User: What chemical problem does a minibinder face on this CheW-like domain-containing protein from Gammaproteobacteria?

Target: MRSMRRSEPGVQESQAWRLTLGEGVQAAVSERELVHLVETPALLTVPTCPYFCQWVLVWHERLLPTIDLAAWLQGAPTAHGDRTLAGIVAYQSAPDAMPDYGALLLTKIPERLRVTDDQACELPDHPGGWRELAWSCFRQGEATLPILDLPHLFSQGLPNR

Starting binder: MKSIIVDEEEIDEKAKEALEELRKTKMPMIIIISEKDEDGFIHLAVVFKDLDDKIRYNRGVYDPDEETIYWEAKDETEEDIRR

Here is the predicted structure of the unmutated complex.
């Protein structure tokens, strides 16, 4: 569901979250897609899994797939260290389906944003791979923020890089 | 990658189905869990592609009180899960 603020003529507004996935790597999800922030995530290693999805996260008696998107984008493990956070995201694979859940590793607390339709822009060319992750992008100031395609990410999976 | 909840006795059957899904798609991982059993444990299997695109299968039990997964000693491959 898109959030609407007091409307002005010719402007549609939506609310979103800015996610910091890694150093210099940011993206956005819609307001309703981020359901929880875990500041000390209970990450449990799955032996021999790829570097970008080597954990499950325990949340409300569920074991969620956990993705390090910054690692996937660079094609190598990242050093998140002691400051790793996780965003629990929800998405629907179909309009009448119960939501599914997954986790994204973060390095900063998410920030609320207002997005307008006139801010749309092209996905960044660098790092490569944003076309696999995002369906759209917007620009605020000098920052470019891809909007993640969560159903695609979790339902279709990410190829090894 | 996704997580599904099934009855404990269905985990092995669902793991075979997950193996086929991984073979036919780009999906790298499917996590199959049960609801808590009478002792509070969650049974699970993880079916995933490693970095060499080999499909692997791990069975384990998550203990919420210890916040630990106890993995079974046997690490299974696609051949071990043969049809």
């Amino acid at each position: 569901m898109r959030s609407m603020r007091r409307s002005e003529p010719g402007v549609q507004e939506s609310q979103a979250w800015r996610l910091t996935l890694g150093e210099g790597v940011q993206a956005a999800v819609s307001e309703r897609e981020l359901v929880h922030l875990v500041e000390t995530p209970a990450l449990l290693t799955v032996p021999t899994c790829p570097y970008f999805c080597q954990w499950v996260l325990v949340w409300h008696e569920r074991l969620l797939p956990t993705i390090d998107l910054a690692a996937w984008l660079q094609g190598a493990p990242t050093a998140h260290g002691d400051r790793t956070l996780a965003g629990i995201v929800a998405y629907q694979s179909a309009p009448d389906a119960m939501p599914d859940y997954g986790a994204l590793l973060l390095t900063k607390i998410p920030e609320r944003l207002r997005v307008t339709d006139d801010q749309a822009c092209e996905l960044p060319d660098h790092p490569g791979g944003w076309r696999e992750l995002a369906w759209s992008c917007f620009r605020q100031g000098e920052a470019t923020l891809p909007i993640l395609d969560l159903p695609h990410l979790f339902s279709q999976g990410l190829p090894n890089r | 990658m996704k997580s599904i909840i099934v009855d404990e006795e269905e985990i092995d059957e669902k793991a075979k189905e997950a193996l086929e899904e991984l073979r036919k798609t780009k999906m790298p991982m499917i996590i199959i869990i049960s609801e808590k059993d009478e002792d509070g444990f969650i049974h699970l299997a993880v079916v995933f592609k490693d970095l060499d695109d080999k499909i692997r299968y791990n069975r384990g039990v998550y203990d919420p009180d210890e916040e630990t997964i106890y993995w079974e000693a046997k690490d299974e491959t696609e051949e071990d899960i043969r049809r």

Advisor: The site combines exposed nonpolar side chains on strands with loops offering backbone hydrogen-bonding groups, plus a few charges. A binder has to cover the greasy surface while satisfying the polar groups it takes away from water. All structures and outcomes here are computed rather than measured, with each substitution's effect inferred from a predicted interface.

User: With the starting binder as the baseline, what does I31→F do?

Advisor: Predicted binding is essentially unchanged. On the binder's second strand, isoleucine and phenylalanine both rest against target V56 and P65. Contacts elsewhere rearrange with no net benefit, so I31 stays.

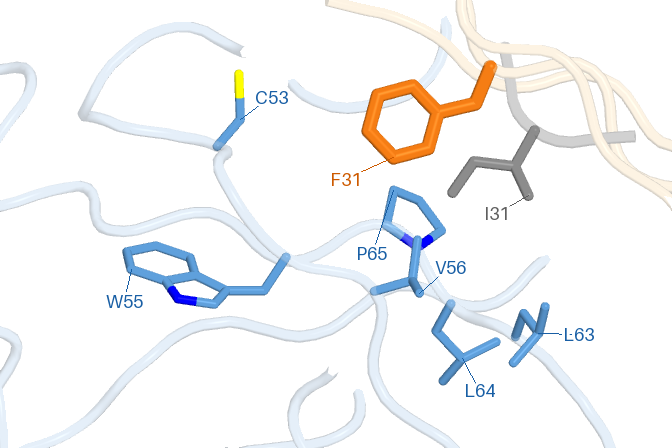
I31→F near target V56 and P65, with the old side chain gray, the new one orange and target residues blue. Throughout, dashed lines are the polar contacts of just the one model drawn; only those that persist from model to model count as bonds in the text.

User: What about Y57→A?

Advisor: This candidate is predicted to bind better and becomes the baseline. Neither residue at this fourth-strand position keeps contact with the target, so the effect appears indirect. Binder N58 now meets target P47, and binder W71 hydrogen-bonds to the backbone of target T45. Removing the ring may let these neighbors settle against the target.

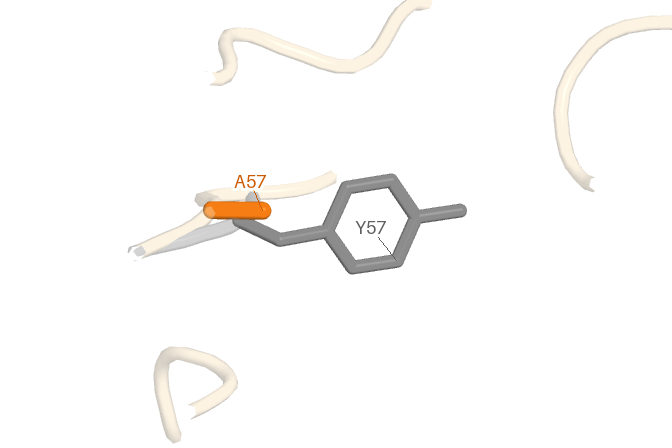
Y57→A, with no target residue close enough to be drawn.

User: And I31→P?

Advisor: It is computed to be neutral, and the baseline stands. Proline keeps target P65 but loses V56, while binder M29 also reaches target P65, perhaps compensating. Proline often disrupts strands, but no net penalty appears here.

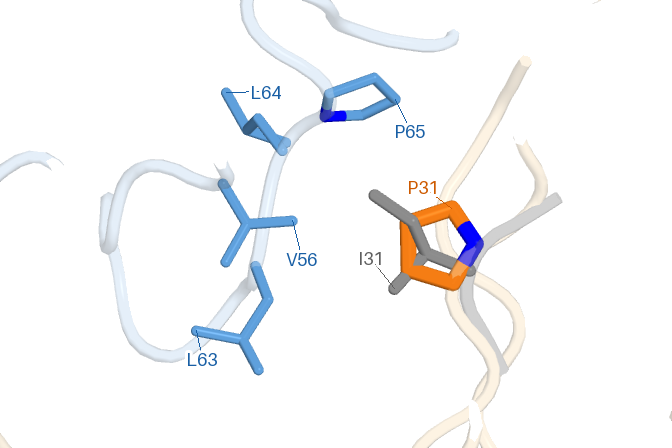
I31→P beside target V56, L63, L64 and P65.

User: How does Y62→I fare?

Advisor: The candidate is predicted to bind far worse, so Y62 remains. From the fourth strand, tyrosine spans target L44, V58 and L63, whereas isoleucine reaches only L63. Being hydrophobic seems insufficient: this patch probably needs the ring's length and breadth.

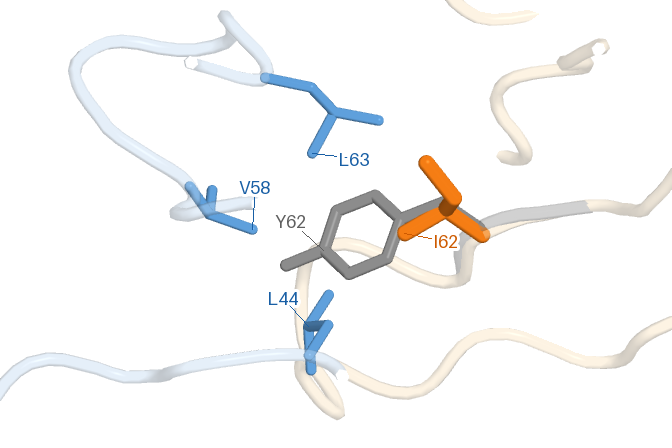
Y62→I with target L44, V58 and L63.

User: What happens with P28→N?

Advisor: The substitution is computed to be favorable and joins Y57→A in the baseline. In this binder loop, proline lies against target F52 and G157. Asparagine hydrogen-bonds to the backbone of target L158. Its amide can pair with an exposed peptide group as proline's ring cannot, which plausibly explains the gain.

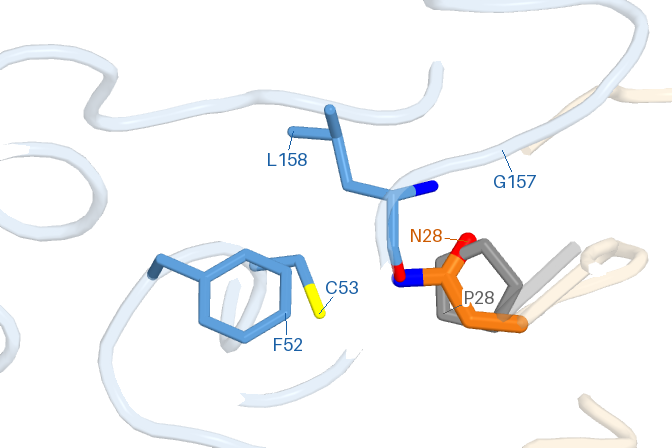
P28→N among target F52, C53, G157 and L158.

User: Does K2→E change anything?

Advisor: Predicted binding stays level, and K2 is kept. Either residue at this first-strand position only grazes target P65 and F154, with glutamate also brushing S155. Such marginal contact may be why reversing the charge matters little.

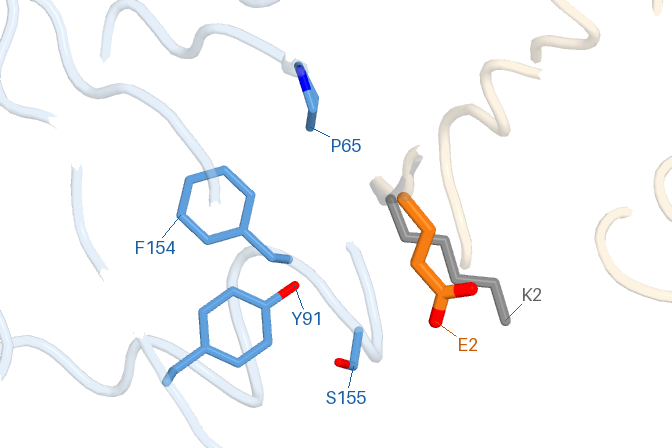
K2→E near target P65, Y91, F154 and S155.

User: What about N28→I?

Advisor: This one is computed to be strongly unfavorable, so N28 stays. The complex cannot be modelled reliably, leaving the new contacts unknown. Isoleucine has no side-chain group to hydrogen-bond with target L158, but neither does the earlier proline, so its branched shape may also suit the loop poorly.

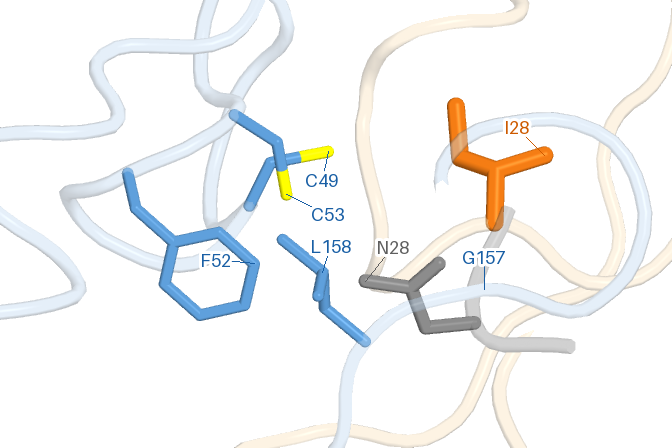
N28→I laid onto the earlier design's pose, near target F52, G157 and L158.

User: And W71→K?

Advisor: With lysine, the candidate is predicted to bind much worse, and the baseline keeps W71. This fifth-strand tryptophan covers target V46 and P47 and hydrogen-bonds to the backbone of target T45. Lysine merely skims P47, and binder N58 loses its hold on that proline too. The indole offers a flat surface and a hydrogen-bond donor together, which a flexible charged chain apparently cannot replace.

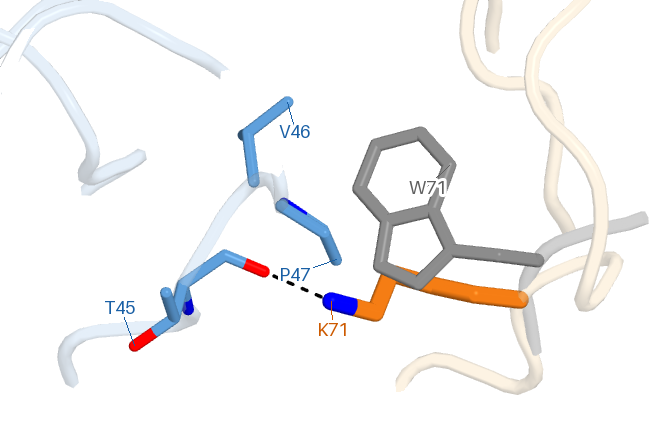
W71→K beside target T45, V46 and P47.

User: What comes of I33→A + L44→A + D75→T?

Advisor: Together they are computed to be favorable, and all enter the baseline. On the second strand, alanine preserves the contact that binder I33 makes with target L63. Binder position 44, on the third strand, only brushes that leucine before and after. In a loop, binder D75 lightly touches target T48, and threonine adds a faint contact with target P47.

Elsewhere, binder I31 gains target L63 and L64, and binder I42 gains target E61, although binder Y62 loses target L63. Smaller side chains may let the strands nestle closer, but no single substitution can take the credit.

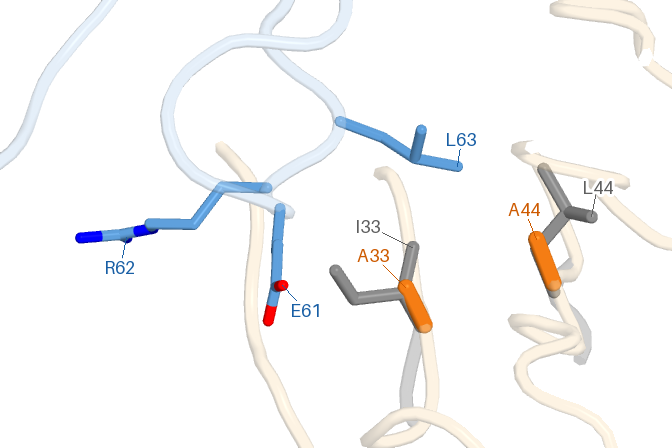
I33→A + L44→A near target E61, R62 and L63.

User: How does L51→E compare?

Advisor: It is predicted to bind about as well, so L51 is retained. The loop leucine touches target P50, Y51 and N160. Glutamate keeps P50 and hydrogen-bonds to the backbone of target Y51, apparently an even trade of nonpolar contact for a polar one.

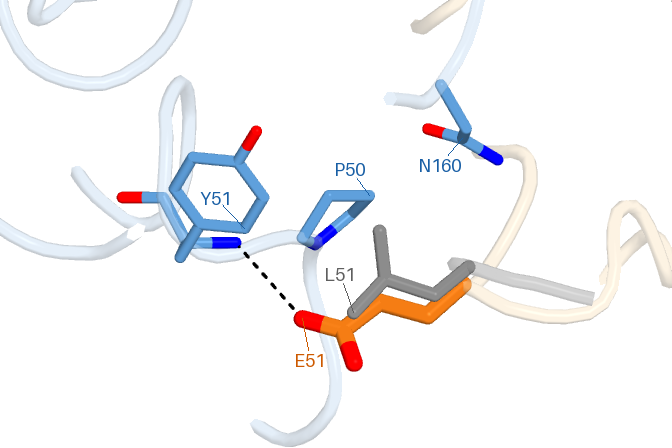
L51→E with target P50, Y51 and N160.

User: What about A33→M + I42→R + T75→Y?

Advisor: This candidate is predicted to bind worse and is set aside. Methionine adds target R62 to alanine's contact with L63. On the third strand, arginine keeps isoleucine's contact with target E61 and adds a salt bridge and a hydrogen bond to its backbone. Tyrosine loses threonine's light touch on the target loop.

Meanwhile, binder M1, I5 and K36 lose packing against target F52, R62 and E61, respectively. These mixed changes do not clearly explain the decline or single out a substitution, but they show that a new salt bridge need not improve the whole interface.

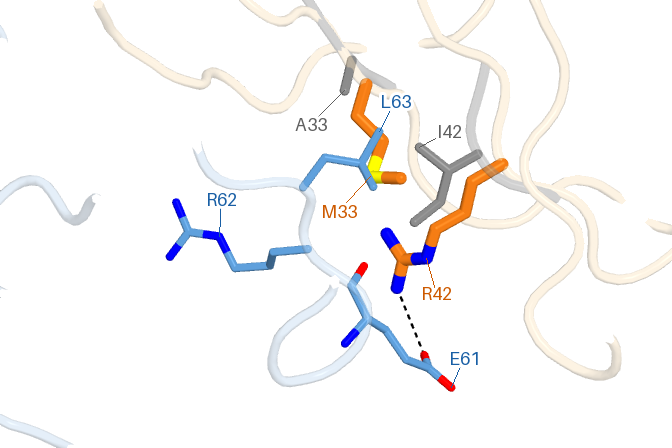
A33→M + I42→R beside target E61, R62 and L63.

User: And M27→K + M29→T + W71→F?

Advisor: The combination is computed to be unfavorable, leaving the baseline as it is. Binder loop residue M27 touches target S155 and pairs backbone to backbone with target Q156, while lysine bonds to the backbones of target Q156 and G157. On the second strand, threonine gives up methionine's contacts with target C49 and C53. Phenylalanine still covers target V46 and P47 but cannot supply tryptophan's hydrogen bond to T45.

The binder also shifts, and its M1 leaves target F52, P65 and I67 for other contacts. Any of these changes could contribute.

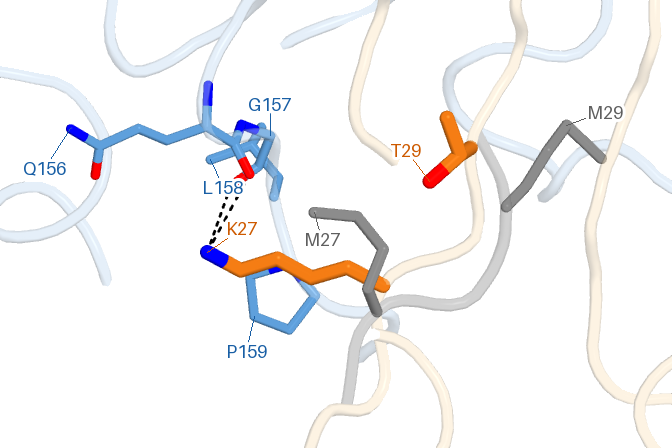
M27→K + M29→T, with the old binder laid onto the new pose, near target Q156, G157, L158 and P159.

User: What does D50→K do?

Advisor: It makes no appreciable difference to predicted binding, and D50 stays. This third-strand position hydrogen-bonds to target N160 through its own backbone, so the bond survives the charge reversal.

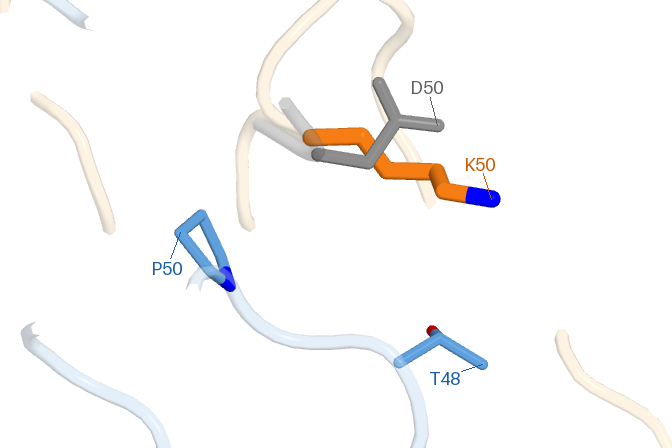
D50→K near target T48 and P50.

User: And D50→H?

Advisor: Histidine is also computed to be neutral and is not carried forward. It keeps the backbone bond to target N160 and adds contact with target T48. With aspartate, lysine and histidine performing alike, the backbone seems to matter more than the side chain.

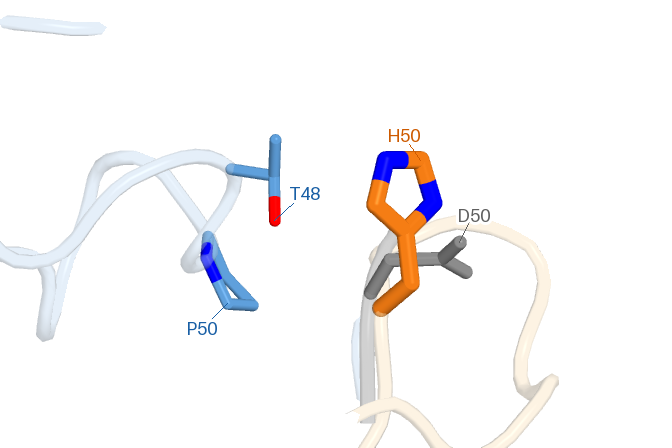
D50→H near target T48 and P50.

User: How about I5→K?

Advisor: The candidate is predicted to bind much like the baseline, which keeps I5. The first-strand isoleucine leans against target R62, whereas lysine only skirts target E61 and R62 and forms no salt bridge. This position is probably peripheral.

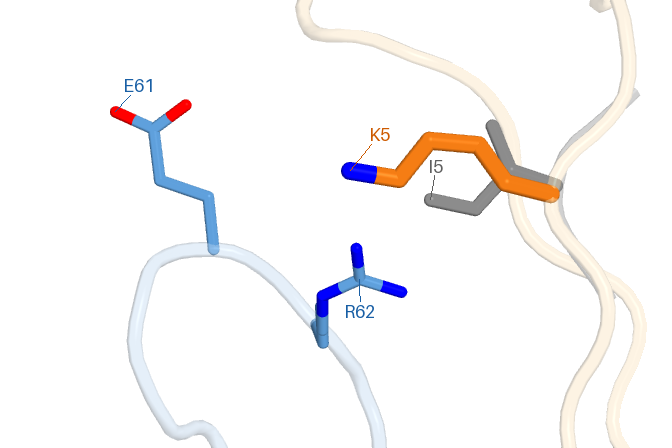
I5→K beside target E61 and R62.

User: Which candidate ranks highest overall?

Advisor: The one carrying P28→N + I33→A + L44→A + Y57→A + D75→T, which is predicted to bind far better than the start and has a confidently modelled interface.

Its sequence: MKSIIVDEEEIDEKAKEALEELRKTKMNMIIIASEKDEDGFIHAAVVFKDLDDKIRANRGVYDPDEETIYWEAKTETEEDIRR

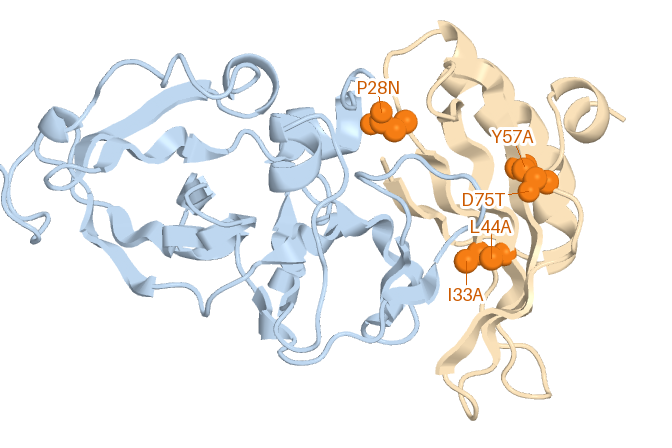
The whole final complex, with the target pale blue, the binder pale orange and side chains that differ from the start as orange spheres.

User: So what does this target want from a binder?

Advisor: The predictions favor large aromatics at two binder positions: Y62 over target L44 and V58, and W71 over target V46 and P47, with its hydrogen bond to T45. At binder position 28 they favor asparagine, whose amide can engage the backbone of target L158. Binder M1, M29 and I31 supply nonpolar contact around target C53 and P65, though the methionines are never changed in isolation.

Less bulk is favored at binder position 57, away from the target, and alanines at 33 and 44 are favored as a set with T75. Binder position 31 accepts different nonpolar shapes, while 2, 5, 50 and 51 tolerate changes in charge without benefit.

The predictions argue most strongly against isoleucine at binder position 28 or 62 and lysine at 71. They also disfavor the bulkier set at 33, 42 and 75, and the combined replacement of M27, M29 and W71. Overall, they favor broad coverage of the target's nonpolar patches and hydrogen-bonding partners for its exposed backbone.